# Fitting a minibinder to a bacterial ASCH domain

The surface covered here belongs to a bacterial ASCH domain-containing protein. It runs from loops bearing aromatic side chains, across several strands, to a helix rich in charged residues. A 67-residue minibinder lays two helices and a loop over it.

Target: MTVSKWYQKRAGQAEHLVYLNKEGKELEKLLNKEKTMIIRGAAGKKLPLGGRVKVGDLAYFVETGGSLLVTHRGVITQVSESEKMTKEESVAFVQRYEKELNLSKKQYDRWAGKKYLAVFEIDHIEELKPFTYQRGKNMDDWVITDSIEEIKA

Starting binder: QLSPLAYAKRLTQEYTAPFYRALGKSKEEILRYFREIKARAEERKQRTGSDLYFTDEDEQAFIRLLQ

Computed backbone of the complex, before any changes:
């Protein structure tokens, strides 16, 4: 992987492997600026919730569908996490960020109603020389590492 | 030293110019990109109450960074 000279990693910043839904065109939307945020949610403060994503971290994107190819990365420029929410509050949270999230109907249905949600703004997206993600045993859709080199195939 | 908000604002300003310079963009193009970031942040702040936004003072600081 070619190291970009414009980005200077700072102490405490992490690197993330992040799946984007191909059917919902999430990566395509991010590249075209039709989407500027990613959402994750769960019934509890599971990865990547609970303050585990910091402003300045790098996110490396792989699309669903089995290719395992990482083609782009971006910088996390904002993190907004909720406290525990009712279903109604959760729906309102997703609708509040609807413009930035630009979710397909299927993706909206996946997240709206989760008790804990977080949205992550992505900017400074750049194309990489593609590499293959070395997938772990489980089908985790968000992996945090000190260096992306640790999870290259 | 810096609050989490101030740190996020500083990072955005400090990353924007070198990022677009690496893509071969002119100073005029880079300033336009920052103004687009500022405009989007202002609209989001008014709609959602987001804490991350940029003032005219932040824009002037960015212009100095472009020098």
């Amino acid at each position: 992987m070619t190291v970009s000279k414009w980005y200077q990693k700072r102490a405490g910043q992490a690197e993330h492997l992040v799946y984007l839904n191909k059917e919902g065109k999430e990566l395509e939307k991010l590249l075209n600026k039709e989407k500027t945020m990613i959402i994750r949610g769960a019934a509890g403060k599971k990865l990547p919730l609970g303050g585990r994503v910091k402003v300045g971290d790098l996110a490396y994107f792989v699309e669903t569908g089995g290719s395992l190819l990482v083609t782009h990365r971006g910088v996390i420029t904002q993190v907004s996490e909720s406290e525990k929410m009712t279903k109604e509050e959760s729906v309102a949270f997703v609708q509040r960020y609807e413009k930035e999230l630009n979710l397909s109907k299927k993706q909206y249905d996946r997240w709206a109603g989760k008790k804990y949600l977080a949205v992550f703004e992505i900017d400074h997206i750049e194309e990489l020389k593609p590499f293959t993600y070395q997938r772990g045993k489980n089908m985790d859709d968000w992996v945090i590492t000190d260096s992306i080199e640790e999870i290259k195939a | 030293q810096l609050s989490p908000l101030a740190y996020a604002k500083r990072l955005t300003q400090e990353y924007t110019a070198p990022f677009y310079r690496a893509l071969g963009k002119s100073k005029e193009e880079i300033l336009r990109y920052f103004r687009e970031i500022k405009a989007r942040a202002e609209e989001r702040k008014q709609r959602t109450g987001s804490d991350l936004y940029f003032t005219d003072e932040d824009e002037q600081a960015f212009i100095r960074l472009l020098q």

Every structure and outcome below comes from computer prediction, with no experiment to confirm it. Each round makes one or more swaps in the current lead, beginning with the starting binder.

## Round 1: F19Y/I37Y

Problem: Binder Phe19, in the first helix, rests against target Trp6, His124 and Ile125. Ile37, in the second, grazes target Asp123. What do two tyrosines do?

Solution: Predicted affinity is higher, making this the current lead. Tyr19 keeps the packing and hydrogen-bonds to the target's Ile125 backbone, while Tyr37 touches and hydrogen-bonds to target Glu121. Either new bond could contribute.

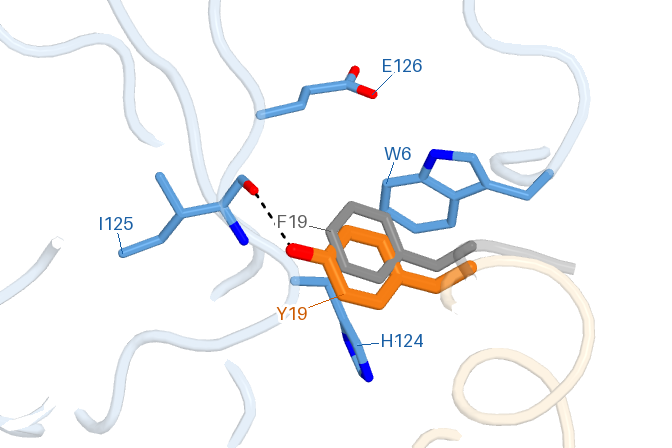
F19Y, with the old side chain gray, the new one orange, and target Trp6, His124, Ile125 and Glu126 blue. In every panel, a dashed line is a polar contact in that particular model; a bond that most other predictions lack is treated as absent in the text.

## Round 2: R44N

Problem: Binder Arg44, in the second helix, contacts target Met37 and Glu100, hydrogen-bonds to Gln78 and forms a salt bridge with Glu121. Can asparagine substitute?

Solution: The variant is expected to be a much weaker binder and has no reliable placement. Asparagine probably lacks the necessary reach and charge.

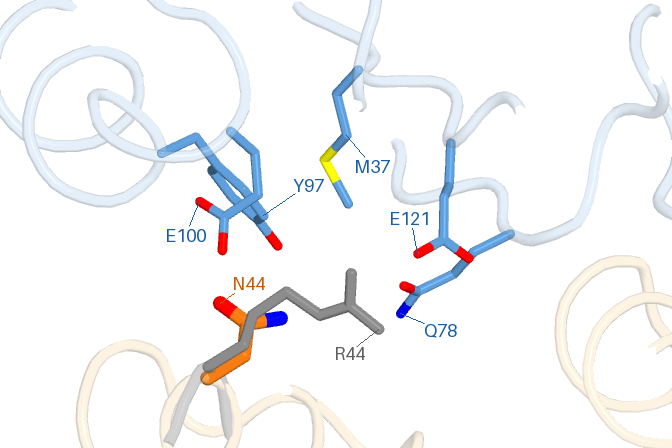
R44N superimposed near target Met37, Gln78, Glu100 and Glu121.

## Round 3: A41R

Problem: Binder Ala41, also in the second helix, makes no lasting target contact. How does arginine fare?

Solution: Predicted affinity rises, and A41R joins the lead. Arg41 pairs with target Glu121 and hydrogen-bonds to the Thr77 backbone, apparently reaching partners that alanine cannot.

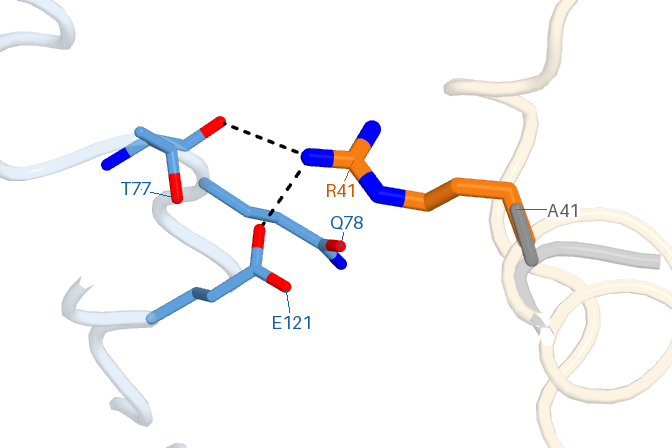
A41R beside target Thr77, Gln78 and Glu121.

## Round 4: A8S/L23R/L52D

Problem: In the binder's first helix, Ala8 touches target Val55 and Leu23 has no regular partner. Loop residue Leu52 meets target Gln78. What if all three turn polar?

Solution: Predicted affinity falls sharply, and the binder docks differently. Ser8 meets target Thr71 and Glu127, Asp52 meets target Lys9, and Arg23 stays unpaired. No single swap can be blamed.

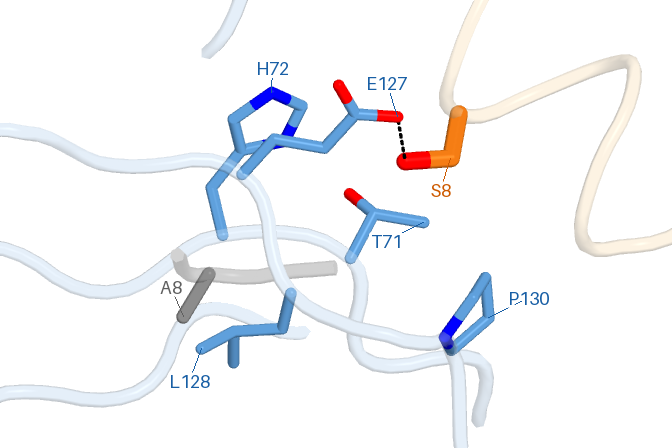
A8S superimposed near target Thr71, His72 and Glu127.

## Round 5: R41S

Problem: Binder Arg41 links to target Thr77 and Glu121. Will a small polar serine serve?

Solution: This is expected to be a weaker binder. Ser41 holds no lasting contact, presumably because it is too short.

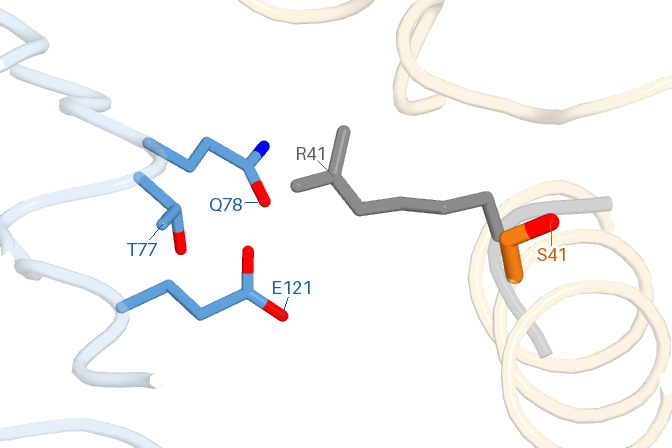
R41S beside target Thr77, Gln78 and Glu121.

## Round 6: L11I/T16S

Problem: In the binder's first helix, Leu11 lies against target Arg10 and Val55, and Thr16 brushes His124. Do two conservative swaps matter?

Solution: Predicted affinity is far lower, with the binding position uncertain. Isoleucine branches closer to the backbone and may fit poorly, but the contacts do not settle the cause.

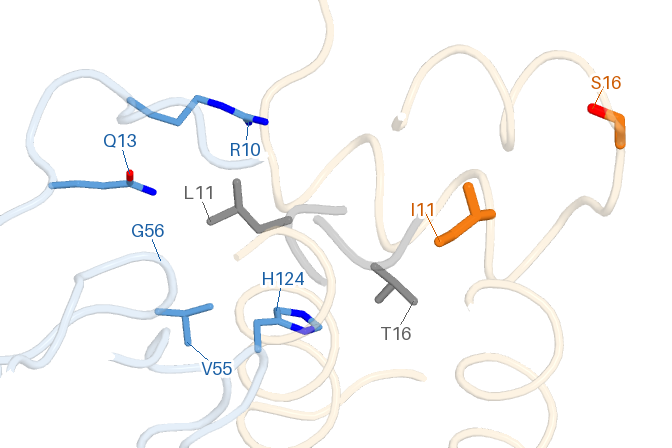
L11I/T16S superimposed near target Arg10, Val55 and His124.

## Round 7: L52D

Problem: Binder Leu52 leans on target Gln78. What does aspartate do on its own?

Solution: A much weaker binder is expected, and no convincing complex emerges. Leucine's packing may matter in this particular lead, though one contact hardly explains so large a drop.

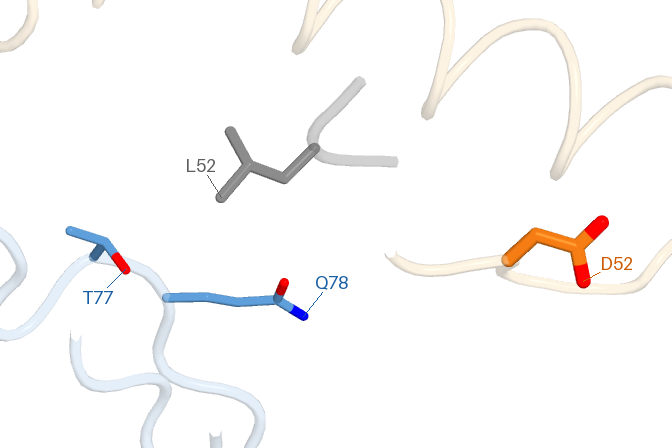
L52D superimposed near target Thr77 and Gln78.

## Round 8: Y19Q

Problem: Binder Tyr19 contacts target Trp6, His124 and Ile125. Can glutamine, another hydrogen-bond donor, take over?

Solution: Predicted affinity drops steeply, leaving the docking unresolved. The broad aromatic ring is probably what this patch needs.

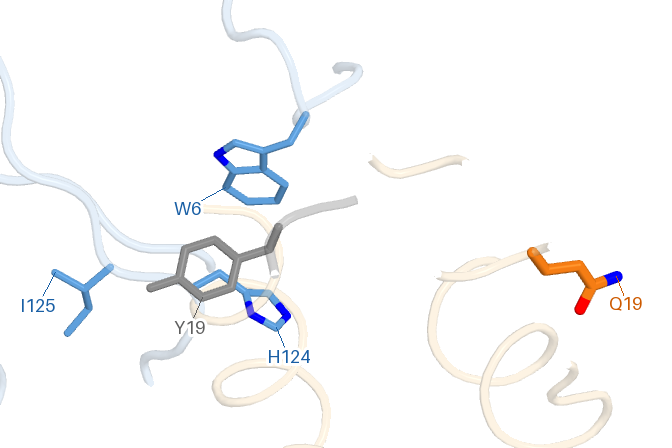
Y19Q superimposed near target Trp6, His124 and Ile125.

## Round 9: Y15N/Y37I/R41A

Problem: Binder Tyr15, in the first helix, touches target Trp6, Tyr7 and Val75 and hydrogen-bonds to Gln13 and the Gln8 backbone. Tyr37 and Arg41 both engage target Glu121, with Arg41 also reaching Thr77. What if all three shrink?

Solution: The result is expected to be a far weaker binder, and it shifts on the target. Asn15 keeps only target Trp6 and Tyr7, Ile37 skims Asp123, and Ala41 has no steady partner. The lost polar bonds plausibly add up.

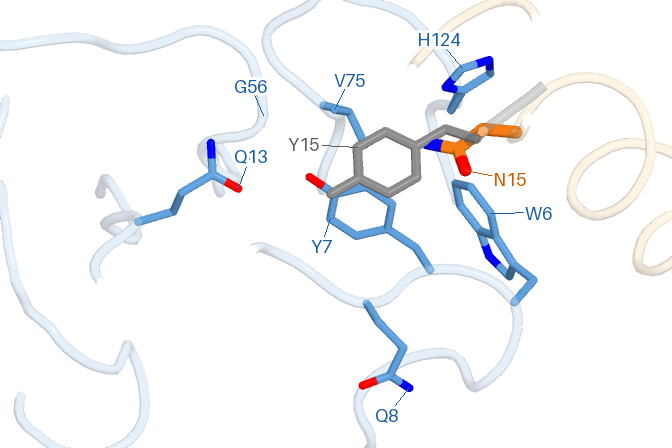
Y15N among target Trp6, Tyr7, Gln8, Gln13 and Val75.

## Round 10: R41E

Problem: Binder Arg41 forms a salt bridge with target Glu121. What follows from reversing its charge?

Solution: Predicted affinity is much lower. Glu41 sits near target Glu121, likely replacing attraction with repulsion, and binder Arg44 loses a salt bridge to target Glu100.

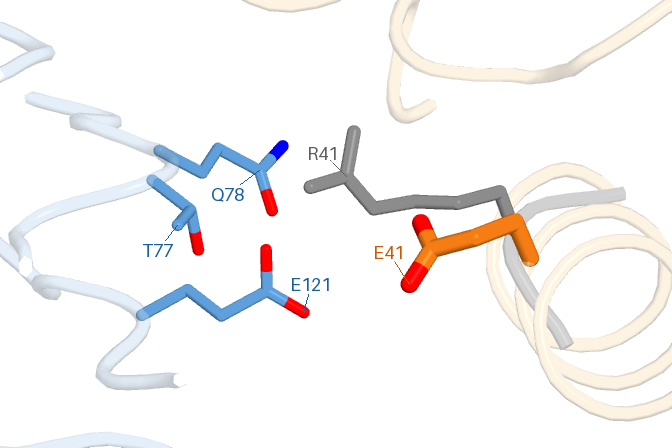
R41E beside target Thr77, Gln78 and Glu121.

## Round 11: E43L

Problem: Binder Glu43, in the second helix, pairs with target Lys99 but lies near the like-charged Glu100. How does neutral leucine compare?

Solution: It is expected to make a much weaker binder, with no dependable placement. The salt bridge seems to outweigh any repulsion.

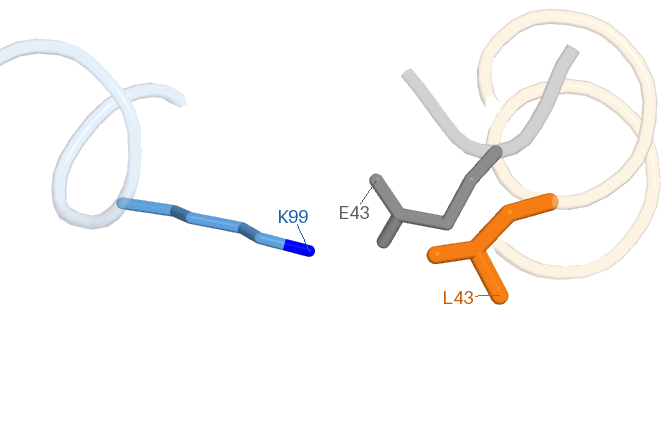
E43L superimposed near target Lys99.

## Round 12: L52K

Problem: Back in the binder's loop, Leu52 touches target Gln78. Does lysine suit the spot?

Solution: Predicted affinity plunges, and the complex is poorly defined. Both charges have now fared badly here in this lead, for reasons the contacts leave unclear.

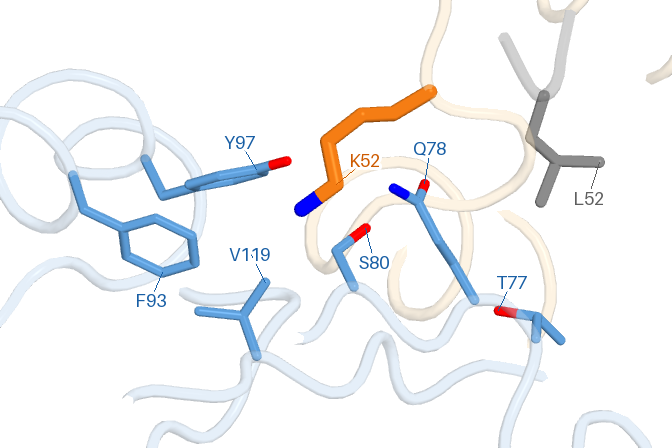
L52K superimposed near target Gln78, Phe93 and Tyr97.

## Round 13: A22D

Problem: In the current lead, first-helix Ala22 sits against target Trp6. What does aspartate bring?

Solution: A far weaker binder is expected, without a trustworthy docking position. A carboxylate pressed against tryptophan may lose water and gain little in return.

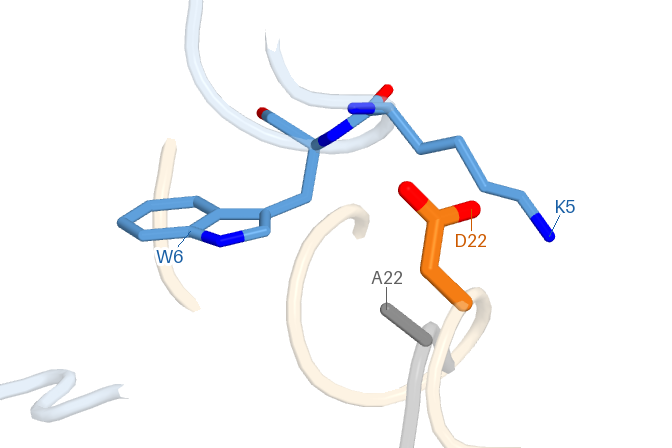
A22D superimposed near target Lys5 and Trp6.

## Round 14: Y15H/Y19F/E43M

Problem: Binder Tyr15 and Tyr19 both contact target Trp6 and make hydrogen bonds nearby, while Glu43 pairs with target Lys99. How do two other rings and a methionine perform?

Solution: Predicted affinity is far lower, and no clear arrangement emerges. Both hydroxyls and a charge disappear together, so their individual costs are unknown.

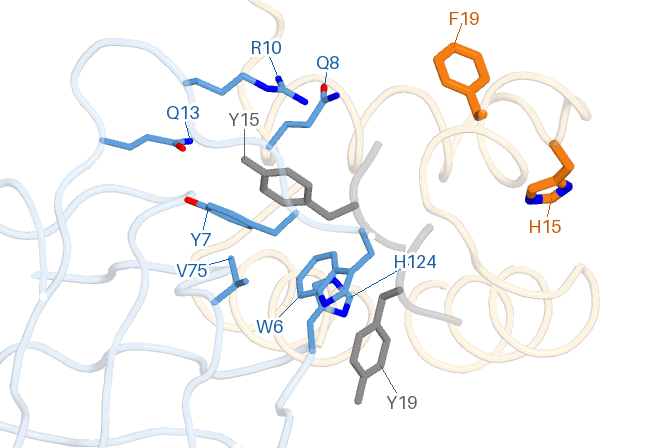
Y15H/Y19F superimposed near target Trp6, Tyr7, Gln13 and His124.

## Round 15: T12L/L23R/L52D

Problem: Binder Thr12, in the first helix, only brushes target Thr77 and His124. Leu23 has no steady partner, and Leu52 touches target Gln78. What does this combination do?

Solution: It is expected to be a stronger binder and becomes the current lead. Leu12 nestles against target Val55 and Thr77, Arg23 forms a salt bridge with Glu126, and Asp52 still touches Gln78. Binder Thr16 also gains a hydrogen bond to target His124.

L52D fared badly alone and in round 4, which also included L23R. Leu12 may help seat the helix so that those swaps are tolerated, but it was never tried alone.

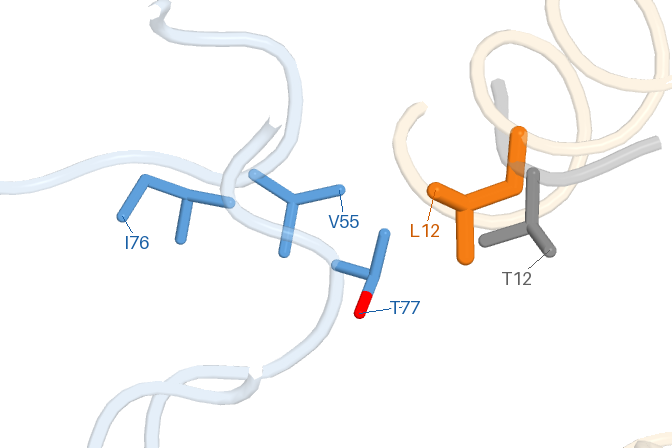
T12L beside target Val55, Ile76 and Thr77.

## Round 16: Y19E

Problem: Binder Tyr19 still rests on target Trp6, His124 and Ile125. Can glutamate fill the space?

Solution: Predicted affinity falls a long way, and the binder's position is uncertain. As with glutamine, losing the ring is the likely cause.

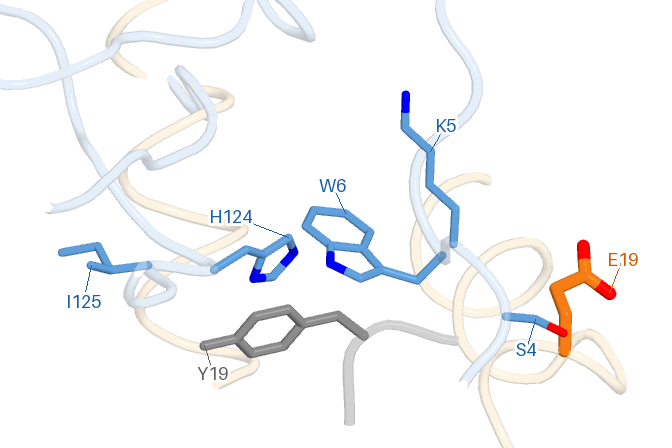
Y19E superimposed near target Trp6, His124 and Ile125.

## Round 17: E14N/R23Q/R47K

Problem: Binder Glu14 and Arg23 pair with target Arg10 and Glu126, respectively. Second-helix Arg47 pairs with target Glu100, touches Lys99 and hydrogen-bonds to the Arg96 backbone. What happens with two amides and a lysine?

Solution: This is expected to be a much weaker binder, with no credible docking. Removing two salt bridges may be responsible, though lysine's more limited hydrogen bonding could contribute.

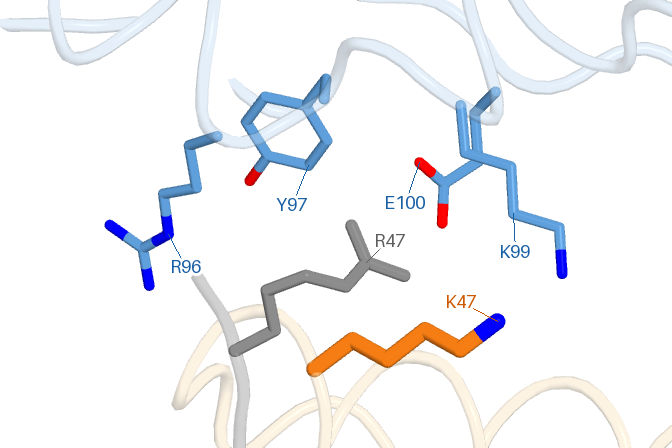
R47K superimposed near target Arg96, Tyr97, Lys99 and Glu100.

## What the target wants

The best design comes from round 15 and carries T12L/F19Y/L23R/I37Y/A41R/L52D. Its interface is confidently modelled, and its predicted affinity is far higher than the starting binder's.

Final binder: QLSPLAYAKRLLQEYTAPYYRARGKSKEEILRYFREYKARREERKQRTGSDDYFTDEDEQAFIRLLQ

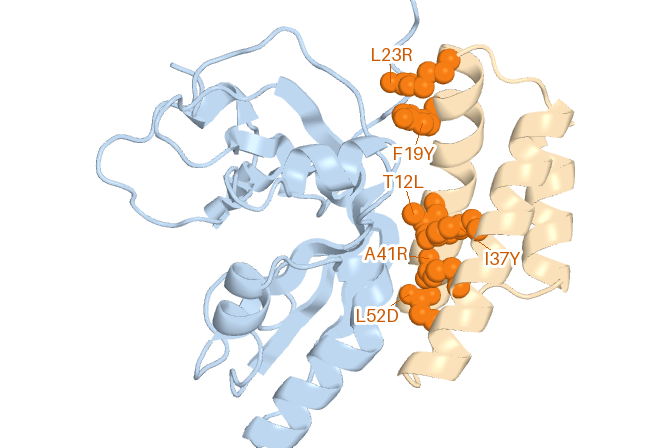
The final complex, with the target pale blue, the binder pale orange and side chains that differ from the start as orange spheres.

On the binder's first helix, the predictions favor an aromatic ring at 19 against target Trp6, His124 and Ile125. The best design also has Tyr15 on target Trp6, Leu12 on Val55, and Glu14 and Arg23 paired with target Arg10 and Glu126, though none of these was tested alone.

On the second helix, they favor long, positive side chains at 41 and 44, facing target Glu121 and Gln78, and an acid at 43 for target Lys99. Binder Tyr37 and Arg47 add bonds to target Glu121 and Glu100, respectively.

The predictions argue against glutamine or glutamate at binder position 19, aspartate at 22, short side chains at 41 or 44, an acid at 41 and leucine at 43. Position 52 depends on context, so avoid placing a charge there as a lone swap.